# An antibody Fv against a bacterial nuclear transport factor 2 family protein

The starting design is an antibody Fv whose loops sit on a largely helical surface of a bacterial nuclear transport factor 2 family protein. All structures and binding outcomes here are computed, not measured.

Starting design: VH: EVQLVESGGGLVQPGGSLRLSCEASEITSDEYIDNWVRQAPGKGLEWVSIIFRDGDTYYADSVKGRFTISRDNSKNTMYLQMNSLRAEDTAVYYCARDAGRPRLEFWGQGTLVTVSS VL: QSVLTQPPSVSAAPGQKVTISCSGSSSNSLAYLGSWYQQLPGTAPKLLIYDMLERASGIPDRFSGSKSGTSATLGITGLQTGDEADYYCGTVDIFTMSYVFGGGTKLTVL

Target: MSLSIQHQLSDKNESEQCAILSDILNRLFIGDIAVETLFRADYQQNTDGKTLDLVDFKQHVSFLRQHVSKIQFNVVDVCLHENRLGERHFVTITHLDQTESQLEVYMFIRFRDQKIESTHEVTRLISGNIIDRELASAVA

Predicted complex (target, then binder):
């Protein structure tokens, strides 16, 4: 049985929490973690004002995976308090033509019953095309 | 430049079957996402089916359950198996390739499928 | 399923300019991932514009794309008789994992 994100981060220093959360995000994106183990069925996501449910999120991740060579998450700030997690990360996307895009993401996560109930995030394009931001920005 | 060449079109009776092929000029097609798009005589373009890099497939509702897209990467060829054909399936069938950005960048010349008695 | 709406036909004289509209909805990818395709009589479609703004390789600069809200416009200046074709807008629907096309616009150069 997988441990919850809250449990995995418990009693860890900030550097360790960033590494753990980065590993979770990377494994989630390549399909090594089943979405249902981390997310509630009634999950709601807001990314830059766009609302998605769990089905939308899963389909978007699948679509993105089909159109990239590599995607890599690097969490650099994290703060966990009770049922809320705030974090900042960078996403680096290597496209099939080997060009790269990078985004900075600020995300707040709410948990219920040890699963992700909702996320709210804003994104900023660091480098690459603005269209890459639209392709990549709806991911947790 | 990638060239896509369709084949296998022809005349078939309603209820019949036909298999279309799309051969690509480049050796590897495992990096690309391939589509079938059809055009009935005098009508517009209608998306039919897609096969993703990992082999996942999706279909237009009008063909779901009757058509099957597949790919043989060793032959650099994509297929469309069409069963239970109907008169409304009469069209020129194009293969079209998404080359890594979500747009149909390369198109074949098309192959005509006619379904009539 | 997404619906893309185009006028059925447009016409103009050689040397003039014409625009062709494509309307989508707020929930589709037209403004971000949309494309324009040209289909000359008796030929396969060809990519003209991608990401609604960018010309495909080899496309002359008299073809241009623009977008506003959930709508997109193909502009063609300096019309030539060889531009007489059907023009389609299209986009990907990332939630149904499919492509969708507009109904097409027949351009007549008189």
């Amino acid at each position: 049985m997988s441990l919850s994100i809250q449990h995995q981060l418990s009693d860890k220093n900030e550097s360790e929490q960033c590494a753990i959360l980065s590993d979770i995000l990377n494994r989630l994106f390549i399909g090594d973690i089943a979405v249902e183990t981390l997310f509630r069925a009634d999950y709601q996501q807001n990314t830059d004002g766009k609302t998605l449910d769990l089905v939308d999120f899963k389909q978007h991740v699948s679509f993105l995976r089909q159109h990239v060579s590599k995607i890599q998450f690097n969490v650099v700030d994290v703060c966990l308090h009770e049922n809320r997690l705030g974090e900042r990360h960078f996403v680096t996307i290597t496209h099939l033509d080997q060009t790269e895009s990078q985004l900075e993401v600020y995300m707040f996560i709410r948990f219920r019953d040890q699963k992700i109930e909702s996320t709210h995030e804003v994104t900023r394009l660091i480098s690459g095309n603005i269209i890459d931001r639209e392709l990549a920005s709806a991911v947790a | 430049e990638v060239q896509l060449v369709e084949s296998g079109g022809g005349l078939v009776q309603p209820g019949g079957s036909l298999r279309l092929s799309c051969e690509a000029s480049e050796i590897t097609s495992d990096e690309y996402i391939d589509n079938w798009v059809r055009q009935a005589p005098g009508k517009g373009l209608e998306w039919v089916s897609i096969i993703f890099r990992d082999g996942d497939t999706y279909y237009a509702d009008s063909v779901k359950g009757r058509f099957t897209i597949s790919r043989d990467n060793s032959k650099n060829t994509m297929y469309l198996q069409m069963n239970s054909l109907r008169a409304e399936d009469t069209a020129v069938y194009y293969c079209a390739r998404d080359a890594g950005r979500p747009r149909l960048e390369f198109w074949g010349q098309g192959t005509l499928v006619t379904v009539s008695s | 399923q997404s619906v893309l709406t185009q006028p059925p036909s447009v016409s103009a004289a050689p040397g003039q300019k014409v625009t062709i509209s494509c309307s989508g909805s707020s929930s589709n990818s037209l403004a971000y991932l949309g494309s324009w395709y040209q289909q000359l009589p008796g030929t396969a479609p060809k990519l003209l514009i991608y990401d609604m703004l960018e010309r495909a390789s080899g496309i002359p600069d008299r073809f241009s794309g623009s977008k506003s809200g959930t709508s997109a416009t193909l502009g063609i200046t300096g019309l030539q008789t060889g531009d007489e074709a059907d023009y389609y807008c299209g986009t990907v629907d990332i939630f149904t994992m499919s492509y969708v096309f507009g109904g097409g616009t027949k351009l007549t150069v008189l």

Numbering runs sequentially along each chain. Binder residues carry VH or VL, and unprefixed residues belong to the target. VH gathers around Q66 and H67 at the end of a helix, while VH R101 forms a salt bridge with D132. VL surrounds F63 and extends toward L52 and L135. Each mutant is built on, and compared with, the best design so far, called the template.

## The helix end and its neighbours

The first mutant pairs VH I33→V with VH D98→E. The isoleucine rests against Q66 and H67, and the aspartate hydrogen-bonds to H67. The pair improves predicted binding and becomes the template. Valine makes no lasting contact, glutamate keeps the hydrogen bond, and VH F52 now reaches H67. The longer acid may meet the histidine more comfortably, though neither substitution can be credited alone.

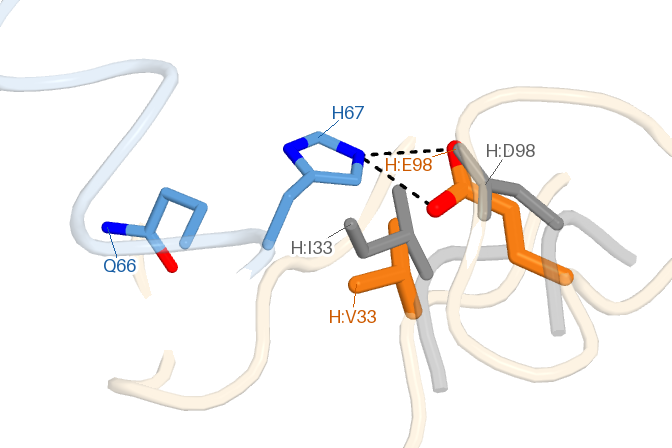
VH I33→V and VH D98→E beside Q66 and H67, with old side chains gray, new ones orange and target residues blue. Each close-up shows one of several predicted models, with close polar atoms joined by dashes; a bond that most other predictions lack is treated as absent in the text.

Next come VH R53→N, VH R101→K, VL L33→N and VL D51→I. VH R53 hydrogen-bonds to the backbone of R65 and V68, and VH R101 pairs with D97 and D132. The leucine grazes L135, and the aspartate lies against I131. This binder is predicted to grip far less firmly than the template. It cannot be placed reliably, so its contacts offer no explanation, although losing two arginines plausibly weakens the polar network.

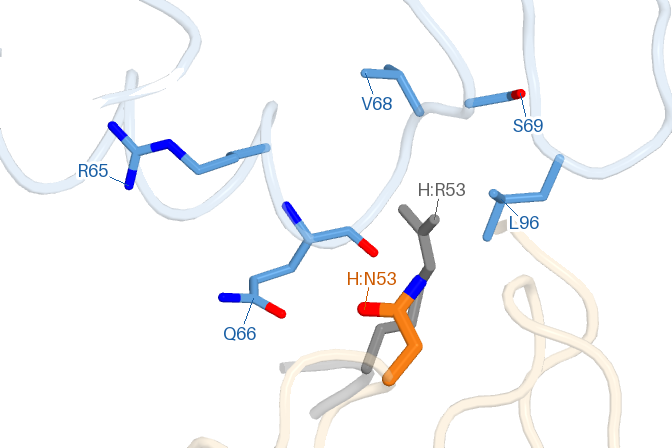
VH R53→N laid onto the template's pose, near R65, Q66, V68 and L96.

## Around F63 and H67

VL I94→P replaces a side chain touching F63 and A138. In the modelled complex, this mutant binds about as favorably as the template, which is kept. Proline meets H60 and F63, while small gains and losses elsewhere may cancel. Either nonpolar side chain seems able to cover F63.

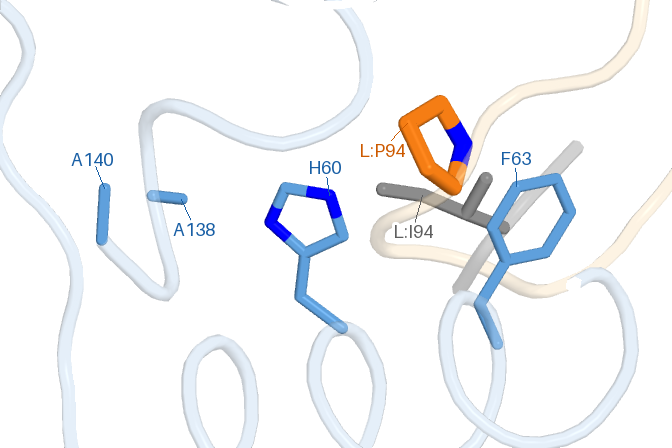
VL I94→P with H60, F63 and A138.

Another mutant combines VH R53→Y, VH G100→Y, VL I94→L and VL M97→F. The arginine holds the target backbone, and the glycine skims H67 and L96. Both VL residues touch F63, with isoleucine also meeting A138 and methionine S62. Predicted affinity falls sharply, and the template stands. No dependable pose emerges. Three new aromatic rings may crowd the interface, but that is conjecture.

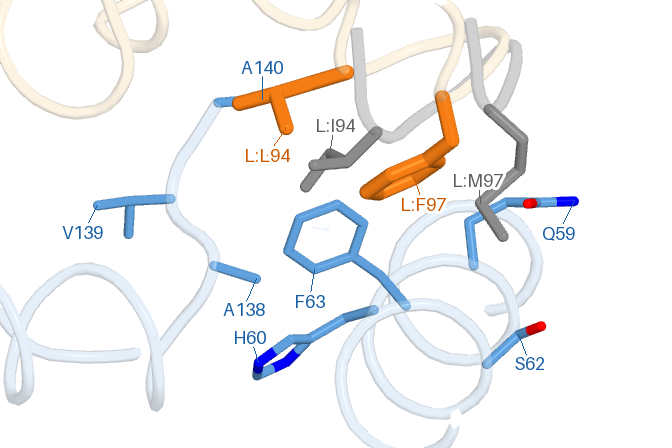
VL M97→F and VL I94→L laid onto the template's pose, near S62, F63 and A138.

VH F52→Y adds a hydroxyl to a ring lying against Q66 and H67. Checked in silico, it looks like an upgrade, and it is carried forward. Tyrosine touches the same two residues, so the contacts do not explain the gain. A more polar ring may simply suit its glutamine and histidine neighbours.

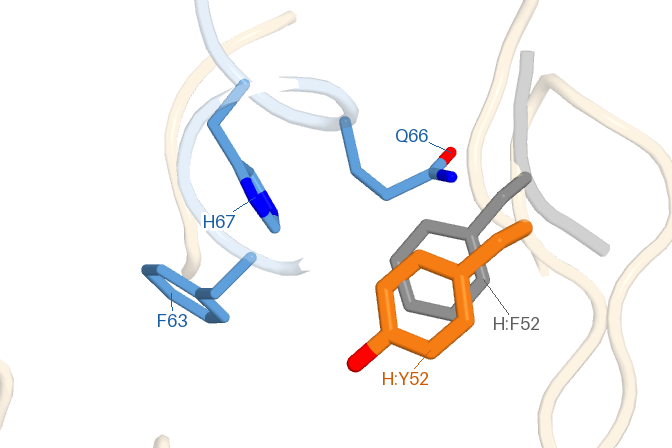
VH F52→Y with F63, Q66 and H67.

## The VL side of the interface

Now consider VL L33→I, VL V92→A, VL I94→P and VL T96→K. The first three positions all touch F63, the leucine also meets L135, and the threonine has no stable partner. The set improves computed binding and becomes the template. All three F63 contacts persist, lysine finds no steady partner, and VL F95 gains H60. The reshaped loops may seat that ring better. Proline made little difference alone on an earlier template, and the source of this gain remains unresolved.

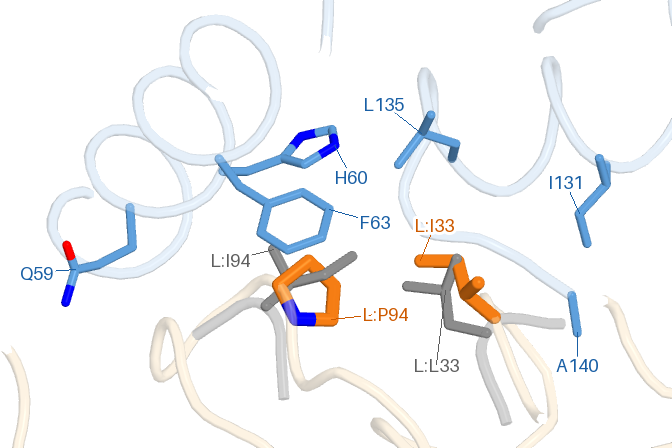
VL I94→P and VL L33→I with H60, F63 and L135.

VL N28→S comes with VL F95→Y. The asparagine only brushes K50, whereas the phenylalanine nestles among K50, L52, D56, H60 and A138. The resulting binder is expected to hold less firmly and is set aside. Serine reaches A140. Tyrosine gains a backbone hydrogen bond to Q59 but loses A138, and VH R53 releases V68. The hydroxyl may fit poorly here, although the serine could also be responsible.

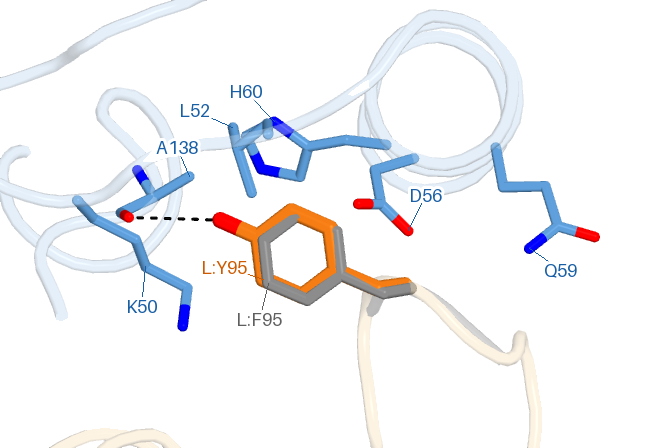
VL F95→Y among K50, L52, D56, Q59, H60 and A138.

## The two CDR3 loops

VH P102→I alters a residue tucked against F63 and H67. This mutant is predicted to bind less favorably than the template. Isoleucine keeps both contacts and new hydrogen bonds appear elsewhere, but VH R53 loses its hold on Q66. Proline restricts backbone motion, so it probably supplies a loop shape that a nonpolar side chain alone cannot.

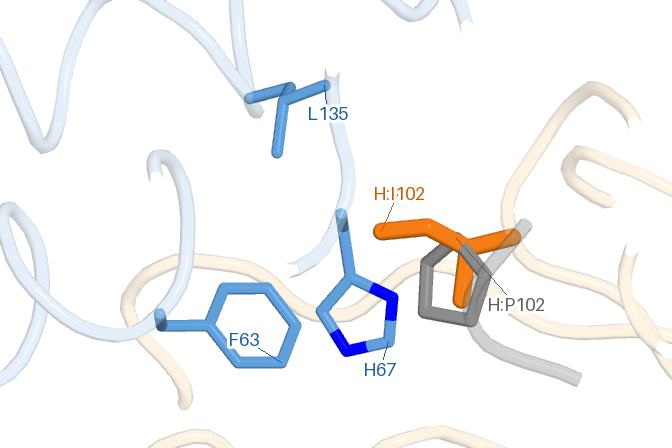
VH P102→I with F63, H67 and L135.

VL F95→V puts a small branched side chain in place of the ring spanning K50, L52, D56, H60 and A138. Predicted affinity drops steeply. Of those partners valine keeps only D56, and neither a backbone hydrogen bond to Q59 nor a new contact between VL Y32 and I131 compensates. This patch apparently needs reach as well as hydrophobicity.

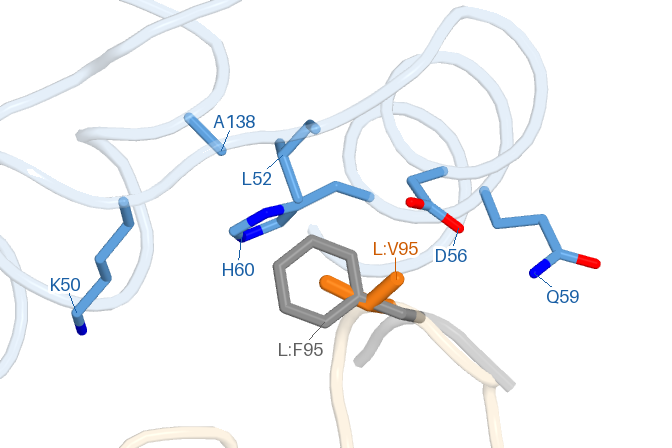
VL F95→V with L52, D56, Q59 and H60.

The next mutant carries VH G100→A, VH P102→S, VH R103→A and VL A31→S. The proline sits against F63 and H67, the glycine grazes H67 and L96, the alanine grazes A140, and the arginine has no consistent contact. Computationally, this is a large downgrade. VH A100 meets D97 and VL S31 meets E134, but VH S102 scarcely reaches the proline's partners, and VH R53 stops leaning on Q66 and L96. This again suggests a structural role for proline, without isolating it.

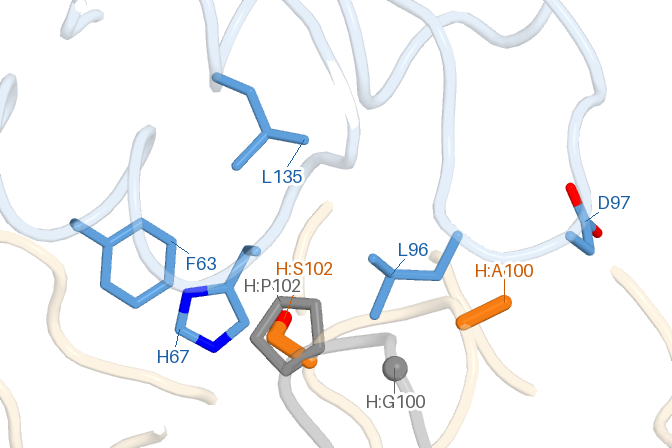
VH P102→S and VH G100→A with F63, H67, L96 and D97.

## Polar and charged contacts

VH D54→E, VH E98→D, VH R101→Y and VL P94→T are made together. The two acids hydrogen-bond to Q66 and H67 respectively, and the proline touches F63. The arginine pairs with D97 and D132, bonds to T99 and rests on H95. The combination severely impairs predicted binding. Without a trustworthy pose the cause is uncertain, though neutral tyrosine cannot reproduce arginine's salt bridges.

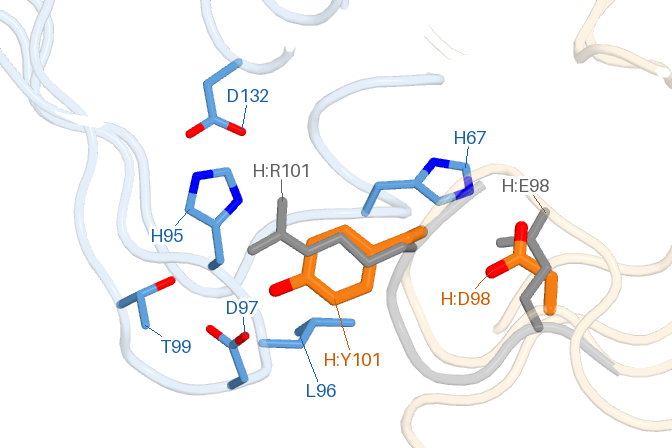
VH R101→Y and VH E98→D laid onto the template's pose, near H67, H95, D97 and D132.

VL N28→K places a positive charge where asparagine lightly touches K50. The modelled binder grips about as firmly as the template, so the substitution is not adopted. Lysine lies against L52 and forms a salt bridge with D56, while VH R53 loses its bond to V68. These effects may cancel, and a salt bridge at the rim often earns little because water competes for both charges.

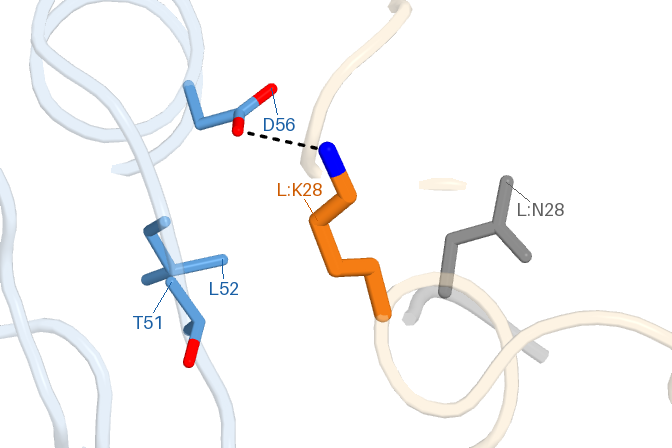
VL N28→K near T51, L52 and D56, with the template laid onto the mutant's pose.

## Aromatic side chains and their surroundings

Consider VH V33→Y, VH Y52→Q, VL I33→F and VL P94→F. The valine has no regular partner, the tyrosine covers Q66 and H67, and both VL residues touch F63, with isoleucine also meeting L135. This mutant is predicted to bind far less favorably. Its placement is too uncertain to read contacts from, but adding three bulky rings while removing another may spoil the fit.

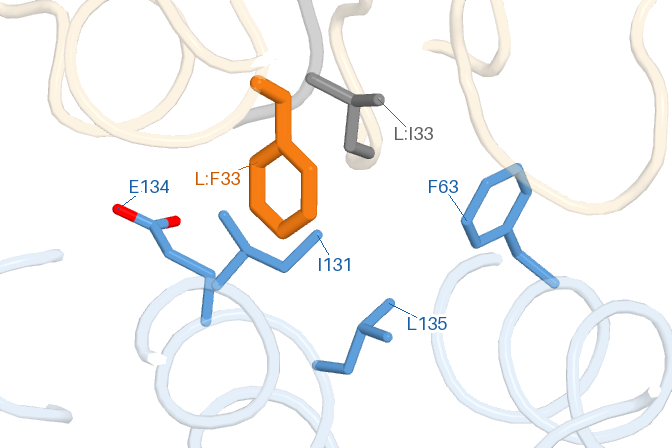
VL I33→F with F63, I131, E134 and L135.

VL F95→D substitutes an acid for the ring contacting K50, L52, D56, H60 and A138. Computed affinity falls a long way. Aspartate makes only glancing contact with L52, D56, Q59 and H60. As with valine, lost packing is the likely cause, perhaps compounded by a negative charge near D56.

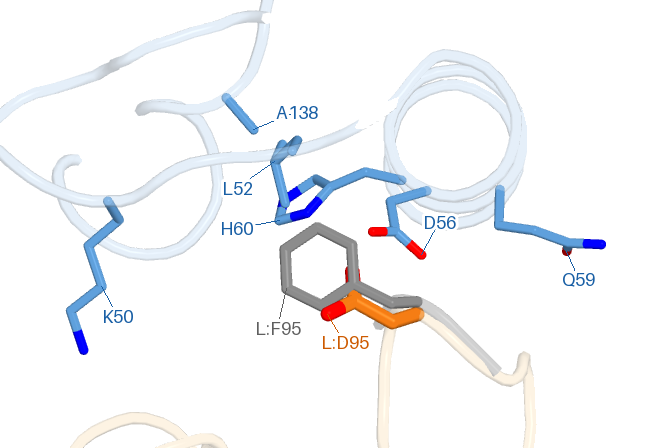
VL F95→D with L52, D56, Q59 and H60.

VH Y52→A with VH G100→E removes the ring against Q66 and H67 and adds a side chain where glycine skims H67 and L96. In silico, the pair looks like a downgrade. Alanine keeps only Q66, and glutamate presses against L96 and the similarly charged D97. VH R53 loses its bonds to R65 and V68, and VL A92 leaves F63. Reduced packing and charge repulsion may both contribute.

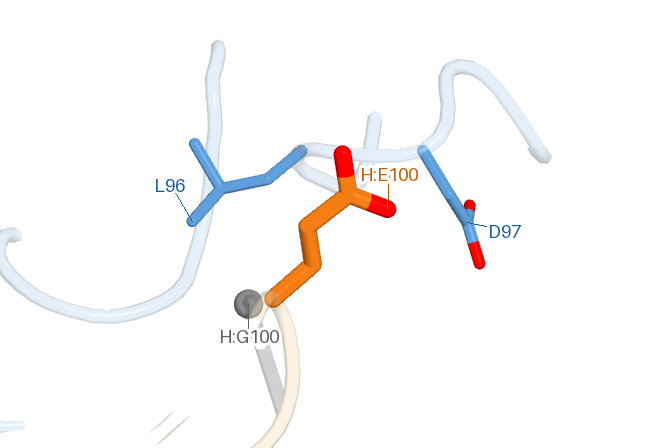
VH G100→E beside L96 and D97.

## The whole interface

The best design is the sixth mutant, predicted to bind far better than the start, with moderate confidence in its modelled interface. It carries VH I33→V, VH F52→Y, VH D98→E, VL L33→I, VL V92→A, VL I94→P and VL T96→K.

Final design: VH: EVQLVESGGGLVQPGGSLRLSCEASEITSDEYVDNWVRQAPGKGLEWVSIIYRDGDTYYADSVKGRFTISRDNSKNTMYLQMNSLRAEDTAVYYCAREAGRPRLEFWGQGTLVTVSS VL: QSVLTQPPSVSAAPGQKVTISCSGSSSNSLAYIGSWYQQLPGTAPKLLIYDMLERASGIPDRFSGSKSGTSATLGITGLQTGDEADYYCGTADPFKMSYVFGGGTKLTVL

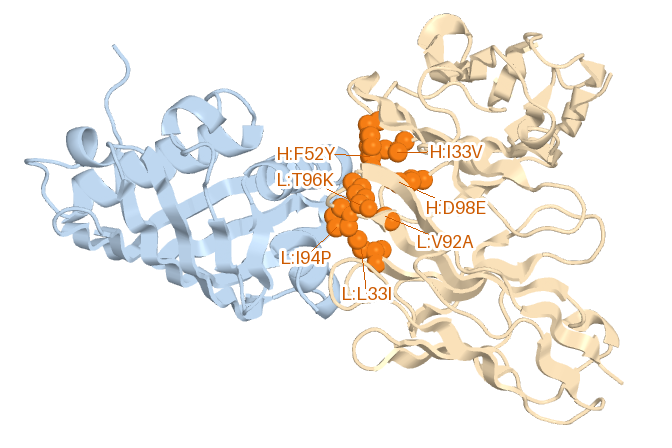
The final complex, with the target pale blue, the binder pale orange and side chains that differ from the start shown as orange spheres.

The predictions favor phenylalanine at VL 95 across the patch around L52 and H60, tyrosine at VH 52 against Q66 and H67, and proline at VH 102 beside F63. Single substitutions support each choice.

Less directly, combined substitutions favor compact nonpolar side chains at VL 33, VL 92 and VL 94 around F63, with VH E98 bonding to H67. They also support keeping VH R53 on the backbone at the helix end and VH R101 paired with D97 and D132.

The models discourage small or acidic residues at VL 95, several bulky additions at once, and probably an acid at VH 100 facing D97. They also give little reason to pursue a new contact at the expense of the hydrogen bonds made by VH R53.